The target was a Cro/C1-type helix-turn-helix DNA-binding protein from Flavobacteriales, possibly a single domain of it.

Target sequence: MSVFGFESEFFIRISNLFVSMTEANRKIVEFIRDEWVVPLNNNSKFAVDHNIDEKTVRRIRDDETYQIALLTIMRICHGKNITLANFFKMVGI

Starting antibody Fv, numbered sequentially along each chain: VH: QVQLQQSAAELARPGASVKMSCKASGYTFTNYLMHWIKQRPGQGLEWIGYIDPETGNTEYNQKFRDKTTLTADKSSSTAYMQLSSLTSEDSAVYYCARSFKNLPYINYWGQGTLVTVSA VL: QAVVTQESALTTSPGETVTLTCRSSTGAVTTDNDANWVQEKPDHLFTGLIGGTNYRMPGVPARFSGSLIGDKAALTITGAQTEDEAIYFCALWYSNQLVFGGGTKLTVL

In silico complex, binder last:
Amino acid sequence: MSVFGFESEFFIRISNLFVSMTEANRKIVEFIRDEWVVPLNNNSKFAVDHNIDEKTVRRIRDDETYQIALLTIMRICHGKNITLANFFKMVGI
Amino acid sequence: QVQLQQSAAELARPGASVKMSCKASGYTFTNYLMHWIKQRPGQGLEWIGYIDPETGNTEYNQKFRDKTTLTADKSSSTAYMQLSSLTSEDSAVYYCARSFKNLPYINYWGQGTLVTVSA
Amino acid sequence: QAVVTQESALTTSPGETVTLTCRSSTGAVTTDNDANWVQEKPDHLFTGLIGGTNYRMPGVPARFSGSLIGDKAALTITGAQTEDEAIYFCALWYSNQLVFGGGTKLTVL
Repeated sequence: MSVFGFESEFFIRISNLFVSMTEANRKIVEFIRDEWVVPLNNNSKFAVDHNIDEKTVRRIRDDETYQIALLTIMRICHGKNITLANFFKMVGI
Repeated sequence: QVQLQQSAAELARPGASVKMSCKASGYTFTNYLMHWIKQRPGQGLEWIGYIDPETGNTEYNQKFRDKTTLTADKSSSTAYMQLSSLTSEDSAVYYCARSFKNLPYINYWGQGTLVTVSA
Repeated sequence: QAVVTQESALTTSPGETVTLTCRSSTGAVTTDNDANWVQEKPDHLFTGLIGGTNYRMPGVPARFSGSLIGDKAALTITGAQTEDEAIYFCALWYSNQLVFGGGTKLTVL
């Protein structure tokens, strides 16, 4: 089985890591949407309470492909007065 | 909004089996654990166990391990509990309830399914 | 198995602060027990209020708070209202097992 070299196996491993990181990010966005954004049902208030743009809140709510930045996660956690470590435990990652 | 809709009441005879359902909506079903809880008339609550719908992994209260089977169907966002070898002690209201995966905070409950076991 | 104990009944009045407690037979309740508080209203209507000792669920009124007081978990209602009349259950985690208390009937007169 020499059609694929060591480089092919390396690319497969890197691709699998990227997919896993993307999936973890989606779980984070879905948690924020399902636990905090949707129950509050006020995008402007959520944005003000967490020092983020209302556009970002709409993406969390409505964009199933949205990937959230670490800084945005940190701002939301700060507004909730929870640690980033506890937040990741809540999400289940 | 988050809803857990449970199946209708069951009337069964001793020795039979029943299977009840809990249909989830308003959230991503596979991101949370689903618990099952028993309440006998005039008594408190007993935890039966949970299932992780993403993996199918379960954890049972040892008292119920030989009595109960928990399953989940990702495509229909539905969790199931089967009770086997029914006795009068199994007459109760059974609830499904959702929790976070790594921090077991139980937040939303179904309306309950009444099981009555009589000869 | 561990036994979780709650007051069987408490009475308060609108506007008063009342505290419900949750004791473990195995010793002091700690954050490792991830205390949960659940409200049962008439016709078996259950609502999760508090998880992880002090995390208030979205939509739960701010008058509800959770804490550890001495060796027990506690649910405090600051400024009780008539609609708070209900049965309140605590539940404690012991590793991978969840144990409910017997419930406290709160009357608001």

All structures and binding outcomes described here came from a structure prediction model, not from measurement.

Round 1 paired heavy p.Asn31Lys with heavy p.Phe100Leu, and was predicted to destabilize the complex. Heavy Asn31, in CDR-H1, had hydrogen-bonded to target Glu30, while heavy Phe100, in CDR-H3, had rested against target Phe31, Glu35 and Met90. The variant could not be placed reliably. Leucine may have covered that patch less well than a ring, but the two effects were inseparable. The starting design remained the parent sequence.

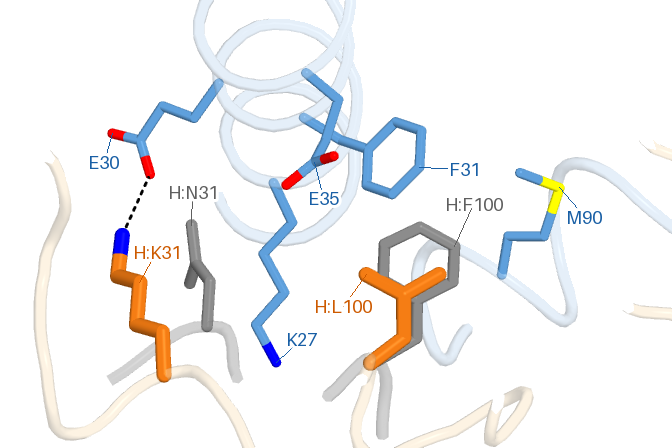
Heavy p.Phe100Leu and p.Asn31Lys near target Glu30, Phe31, Glu35 and Met90, with old side chains gray, new ones orange and target residues blue. These views use one predicted model apiece and draw its polar contacts as dashes; only those that persist from model to model count as bonds in the text.

Round 2 introduced heavy p.Thr28Tyr and light p.Tyr55Lys, which made binding far less likely, by the model. Heavy Thr28 had touched target Glu30 and hydrogen-bonded to Arg33 and, through backbone, Asp34. Light Tyr55, in CDR-L2, had hydrogen-bonded to target Trp36 and leaned on Met90. No dependable pose emerged. Tyrosine may have been too bulky at heavy 28, and lysine a poor partner for those hydrophobic residues. Both were dropped.

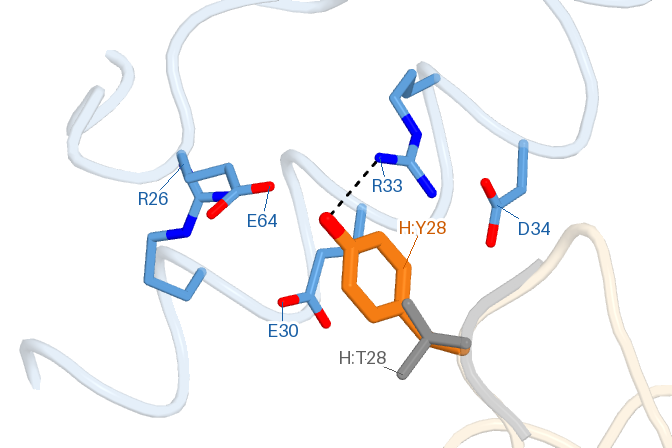
Heavy p.Thr28Tyr beside target Glu30, Arg33 and Asp34.

In round 3, heavy p.Asp52Asn and p.Lys101Met were predicted to stabilize the complex. Heavy Lys101 had held its positive charge near target Lys27. Methionine removed that pairing, lay against target Gly92 and formed a backbone-to-backbone hydrogen bond with Met90. Heavy 52, in CDR-H2, had no lasting target contact in either form. Relief of repulsion was therefore a plausible explanation, though it was not tested alone. Both mutations entered the parent sequence.

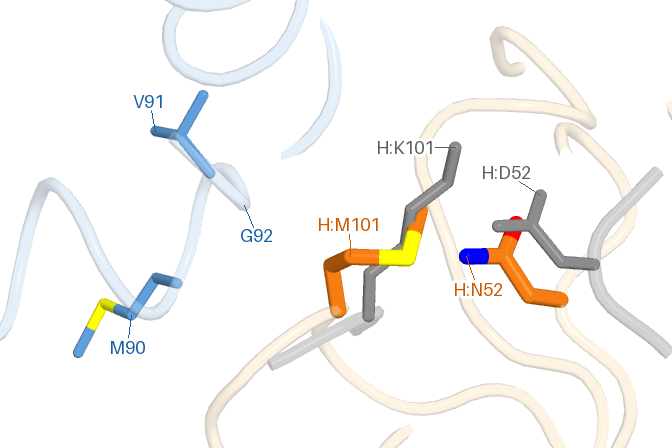
Heavy p.Lys101Met and p.Asp52Asn, with target Met90, Val91 and Gly92.

Round 4 combined heavy p.Asn102Gly with light p.Trp93Arg and p.Ser95Gly, and the variant was more likely to bind, by the model. Glycine gave up the asparagine's packing against target Lys89 but kept the backbone hydrogen bond to it. Heavy Asn107 also gained a hydrogen bond to target Glu35. The light positions, both in CDR-L3, made no consistent target contact before or after. Glycine's flexibility may have let CDR-H3 settle, but the credit could not be divided. All three were carried forward.

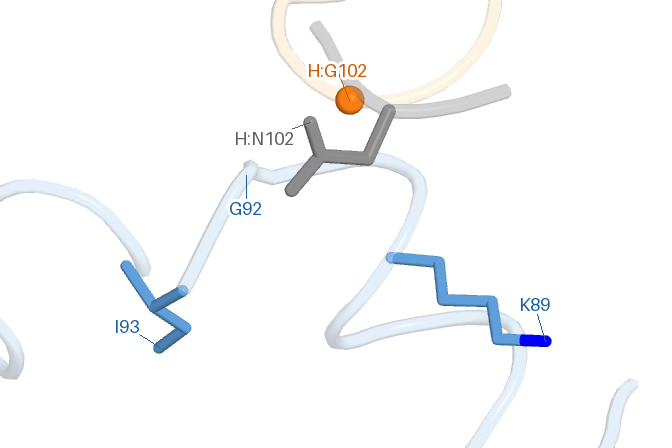
Heavy p.Asn102Gly beside target Lys89, Gly92 and Ile93.

Round 5 brought heavy p.Tyr27Asp and p.Phe100His, with a large predicted destabilization. Heavy Tyr27 had lain against target Asp34, whereas aspartate hardly reached it and carried the same charge. Heavy His100 kept the contacts with target Phe31, Glu35 and Met90, and added a hydrogen bond to Glu35. The contacts thus pointed toward heavy 27, without clearing the histidine. The parent sequence stood.

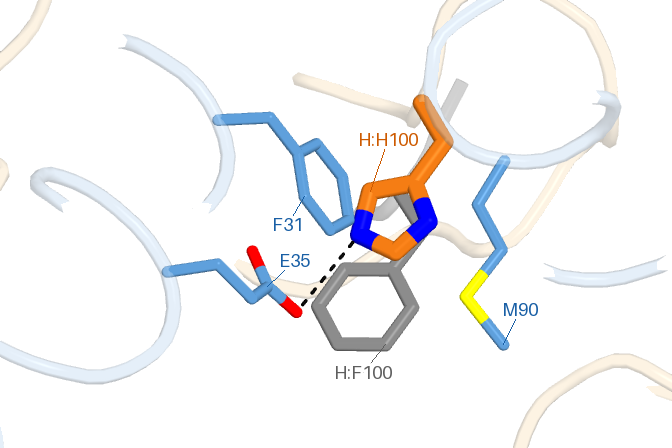
Heavy p.Phe100His among target Phe31, Glu35 and Met90.

With heavy p.Tyr32Pro and p.Arg98Thr in round 6, the model judged binding much less likely. By then heavy Tyr32 only grazed target Phe31, Asp34 and Glu35, but heavy Arg98 formed a salt bridge with Glu35. Threonine could not supply that charge, and proline may have distorted CDR-H1. The variant's position was uncertain, and it was set aside.

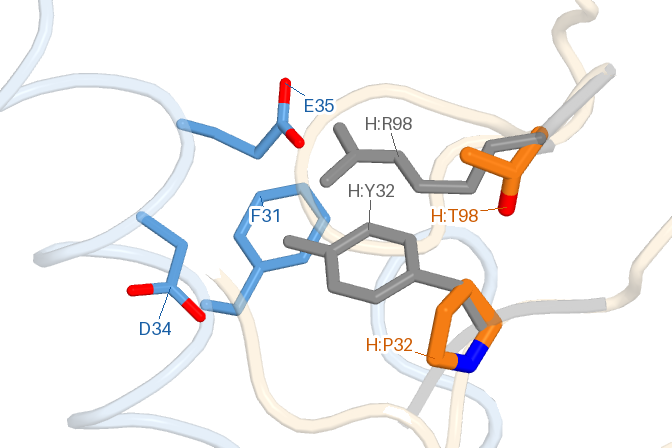
Heavy p.Tyr32Pro and p.Arg98Thr, overlaid on the parent pose with target Phe31, Asp34 and Glu35.

Round 7 tested heavy p.Tyr32Phe with p.Phe100Asp, a pair predicted to destabilize the complex strongly. Phenylalanine removed only a hydroxyl from the lightly engaged heavy 32. Aspartate was the more drastic change, replacing the ring that had met target Phe31 and Met90 with a negative charge near Glu35. Lost packing and repulsion were reasonable suspects, although no trustworthy pose confirmed them. Neither mutation was kept.

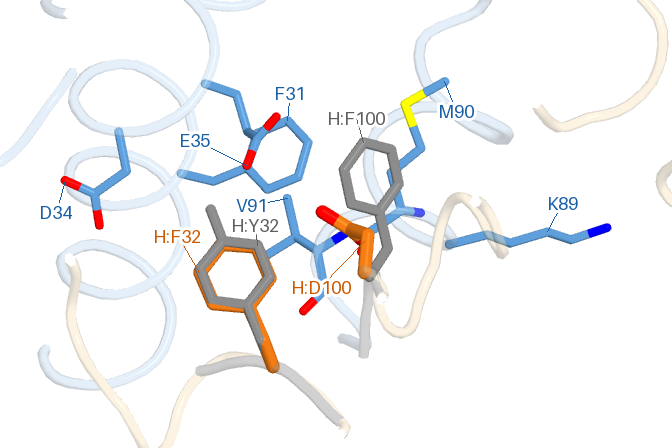
Heavy p.Phe100Asp and p.Tyr32Phe, overlaid on the parent pose with target Phe31, Glu35 and Met90.

In round 8, heavy p.Met101Gln and p.Asn107Asp, together with light p.Gln97His, left predicted stability about the same. Heavy Gln101 traded methionine's contact with target Gly92 for a hydrogen bond to Lys27. Heavy Asp107 replaced a hydrogen bond to target Glu35 with a nearby like charge, and light 97 still had no regular target contact. A gain and a loss may have cancelled, or each may have mattered little. The parent sequence was retained.

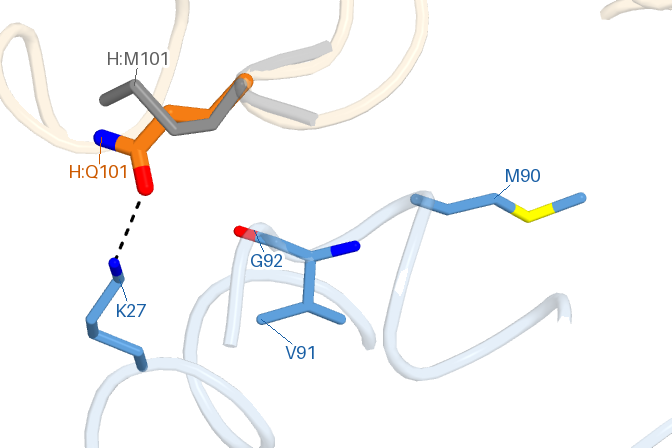
Heavy p.Met101Gln with target Lys27, Met90 and Gly92.

Round 9 joined heavy p.Gly102Gln to light p.Tyr55Phe, and the variant was far less likely to bind, by the model. Heavy Gly102 had made its backbone bond with target Lys89, and glutamine may have restricted the loop there. Phenylalanine kept the ring at light 55 but lacked the hydroxyl, the probable partner of target Trp36. With no clear pose, either could have been responsible, and both were discarded.

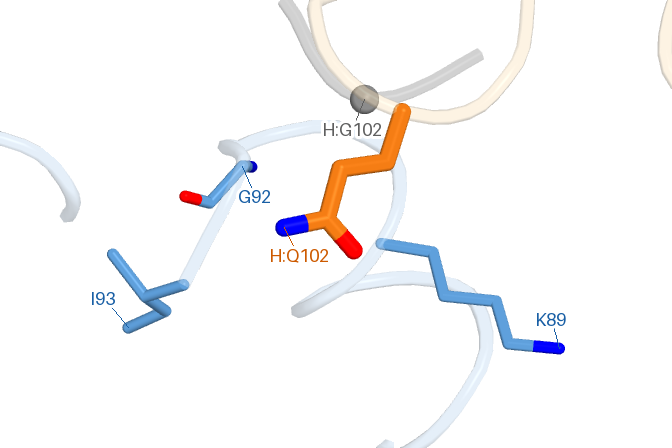
Heavy p.Gly102Gln near target Lys89, Gly92 and Ile93.

Heavy p.Met101Arg and p.Gly102Leu, in round 10, were predicted to destabilize the complex. Arginine gave up the contact with target Gly92 and returned a positive charge to the vicinity of Lys27. Leucine preserved the backbone bond with target Lys89 and added packing against Lys89 and Gly92, while heavy Asn31 gained a hydrogen bond to Lys27. So a larger residue could fit at heavy 102, but the extra contacts apparently did not offset the costs, perhaps including renewed repulsion. The parent sequence was unchanged.

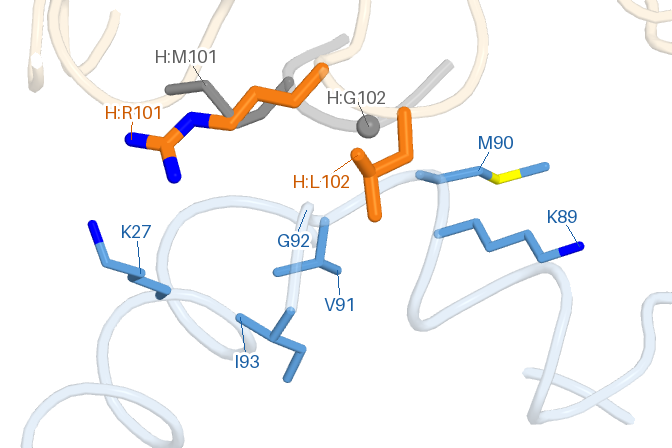
Heavy p.Met101Arg and p.Gly102Leu with target Lys27, Lys89 and Gly92.

Round 11 made heavy p.Tyr27Pro, heavy p.Tyr32His and light p.Tyr55Trp, which sharply lowered the modelled likelihood of binding. The tyrosines had respectively rested on target Asp34, brushed the helix around Glu35, and engaged Trp36 and Met90. The model found no convincing placement. Proline may have bent CDR-H1, and tryptophan, though aromatic, could not copy tyrosine's size or hydroxyl. None was adopted.

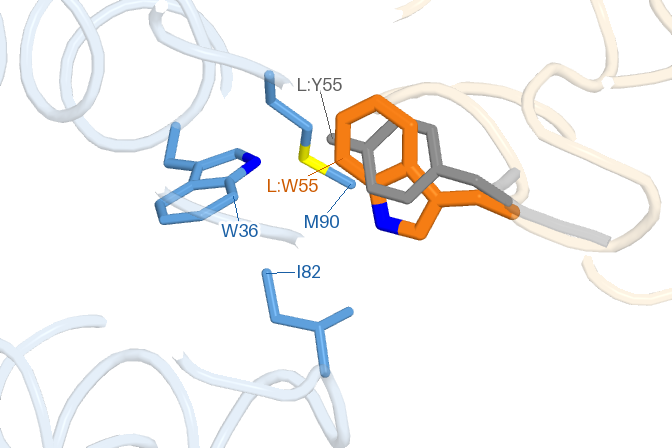
Light p.Tyr55Trp, overlaid on the parent pose with target Trp36, Ile82 and Met90.

For round 12, heavy p.Thr28Trp, p.Tyr32Ile and p.Leu103Tyr gave a large predicted destabilization. Heavy Thr28 had hydrogen-bonded to target Arg33 and Asp34, Tyr32 had made only glancing contact, and Leu103 had nestled against target Lys89 and Met90. Larger rings at heavy 28 and 103 might have crowded both helices, but the pose was too uncertain to tell. The variant went no further.

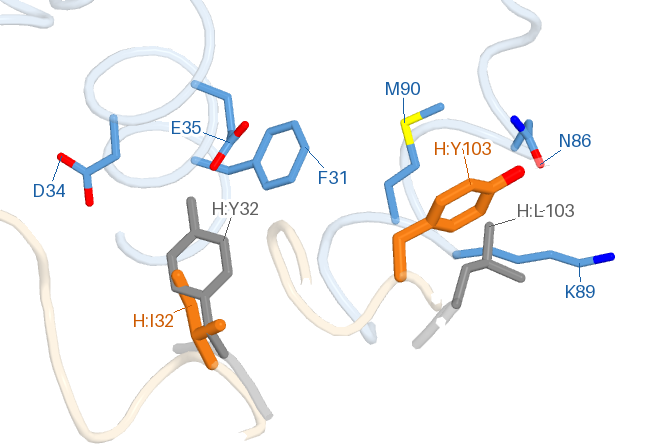
Heavy p.Leu103Tyr and p.Tyr32Ile, overlaid on the parent pose with target Phe31, Glu35, Lys89 and Met90.

Round 13 grouped heavy p.Thr28Val, p.Phe100Asn and p.Gly102Ser, and binding became much less likely, by the model. Valine matched threonine's shape but lacked a hydroxyl for target Arg33. Asparagine removed the ring that had spanned target Phe31 and Met90, and serine added a side chain at the backbone contact with Lys89. Without a reliable pose, these remained possible causes only. The parent sequence stayed.

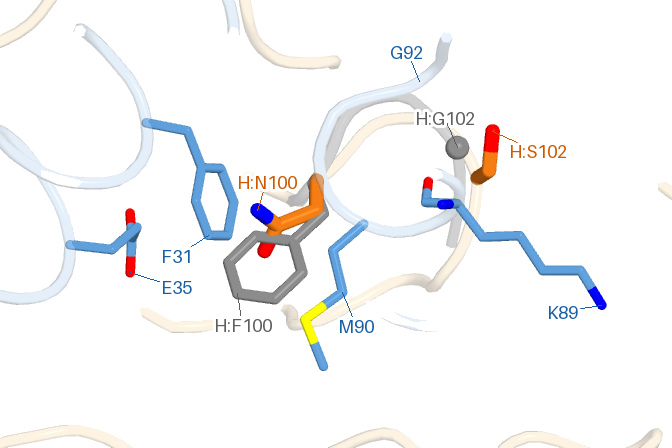
Heavy p.Gly102Ser and p.Phe100Asn, overlaid on the parent pose with target Phe31, Glu35, Lys89 and Met90.

In round 14, heavy p.Gly102Leu and p.Tyr105Phe were predicted to destabilize the complex greatly. Heavy Gly102 had bonded to the backbone of target Lys89, while Tyr105 had only skimmed Asn86 and Met90. The variant had no well-defined pose, although Leu102 had been accommodated in round 10. The hydroxyl of heavy Tyr105 may have mattered, but its faint contacts did not explain so large a loss. Both mutations were left behind.

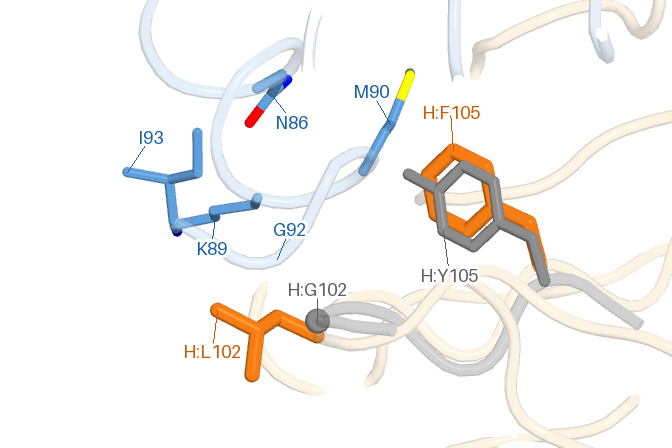
Heavy p.Gly102Leu and p.Tyr105Phe with target Asn86, Lys89, Met90 and Gly92.

Round 15 paired heavy p.Tyr32Arg with p.Phe100Tyr, and was predicted to stabilize the complex. Where heavy Tyr32 had made marginal contact, arginine lay against target Phe31 and formed a salt bridge with Glu35. Heavy Tyr100 retained the packing against target Phe31, Glu35 and Met90 and added a hydrogen bond to Glu35. Both plausibly suited an acidic group beside a hydrophobic patch, though histidine's bond to Glu35 had not rescued round 5. The pair joined the parent sequence, their separate contributions unknown.

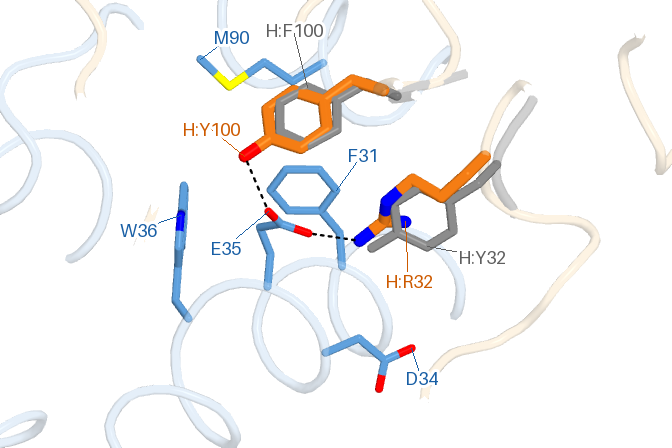
Heavy p.Phe100Tyr and p.Tyr32Arg with target Phe31, Glu35 and Met90.

Round 16 introduced heavy p.Met101Phe and light p.Pro58Asn, which made binding far less likely, by the model. Heavy Met101 had touched target Gly92 and bonded to the backbone of Met90, while light Pro58 had sat against Glu35 and Trp36. No credible pose resulted. A rigid ring may have fitted poorly at heavy 101, or asparagine may have lost proline's packing and hold on CDR-L2. Neither was retained.

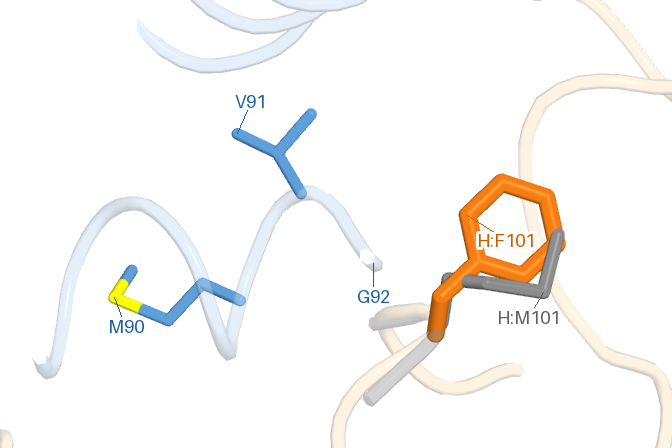
Heavy p.Met101Phe beside target Met90, Val91 and Gly92.

The best design was therefore that of round 15, carrying heavy p.Tyr32Arg, p.Asp52Asn, p.Phe100Tyr, p.Lys101Met and p.Asn102Gly, and light p.Trp93Arg and p.Ser95Gly. By the model it was far more likely to bind than the starting design, although confidence in its interface was moderate.

Final sequence: VH: QVQLQQSAAELARPGASVKMSCKASGYTFTNRLMHWIKQRPGQGLEWIGYINPETGNTEYNQKFRDKTTLTADKSSSTAYMQLSSLTSEDSAVYYCARSYMGLPYINYWGQGTLVTVSA VL: QAVVTQESALTTSPGETVTLTCRSSTGAVTTDNDANWVQEKPDHLFTGLIGGTNYRMPGVPARFSGSLIGDKAALTITGAQTEDEAIYFCALRYGNQLVFGGGTKLTVL

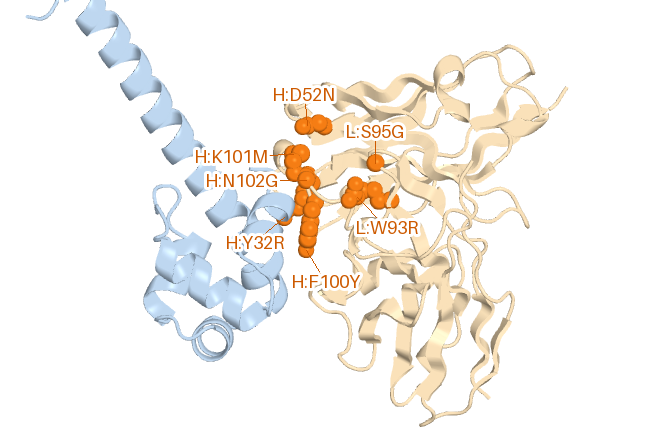
The final complex, with the target pale blue, the binder pale orange and side chains that differ from the start as orange spheres.

The predictions favored a binder that surrounded target Glu35 with positive charges and hydrogen-bond donors, here heavy Arg32, Arg98, Tyr100 and Asn107, while covering Phe31 and Met90 with the ring at heavy 100. Along the Glu35 helix, they favored heavy Tyr27 against Asp34, a small hydroxyl-bearing Thr28 at Arg33, Asn31 at Glu30 and an acidic Glu54 opposite Lys27.

Around target Met90, they favored a neutral, flexible residue at heavy 101, glycine at 102 and leucine at 103, with backbone bonds to Lys89 and Met90. Heavy Tyr105 hydrogen-bonded to target Asn86, light Tyr55 bridged Trp36, Ile82 and Met90, and light Pro58 rested on Glu35 and Trp36.

Predicted losses accompanied positive charge near target Lys27, acids at heavy 27 or 100, prolines in CDR-H1, removal of the ring at heavy 100, and every replacement of heavy Thr28, heavy Gly102 or light Tyr55. Since mutations always came in groups, these were patterns to avoid rather than proven effects of single residues.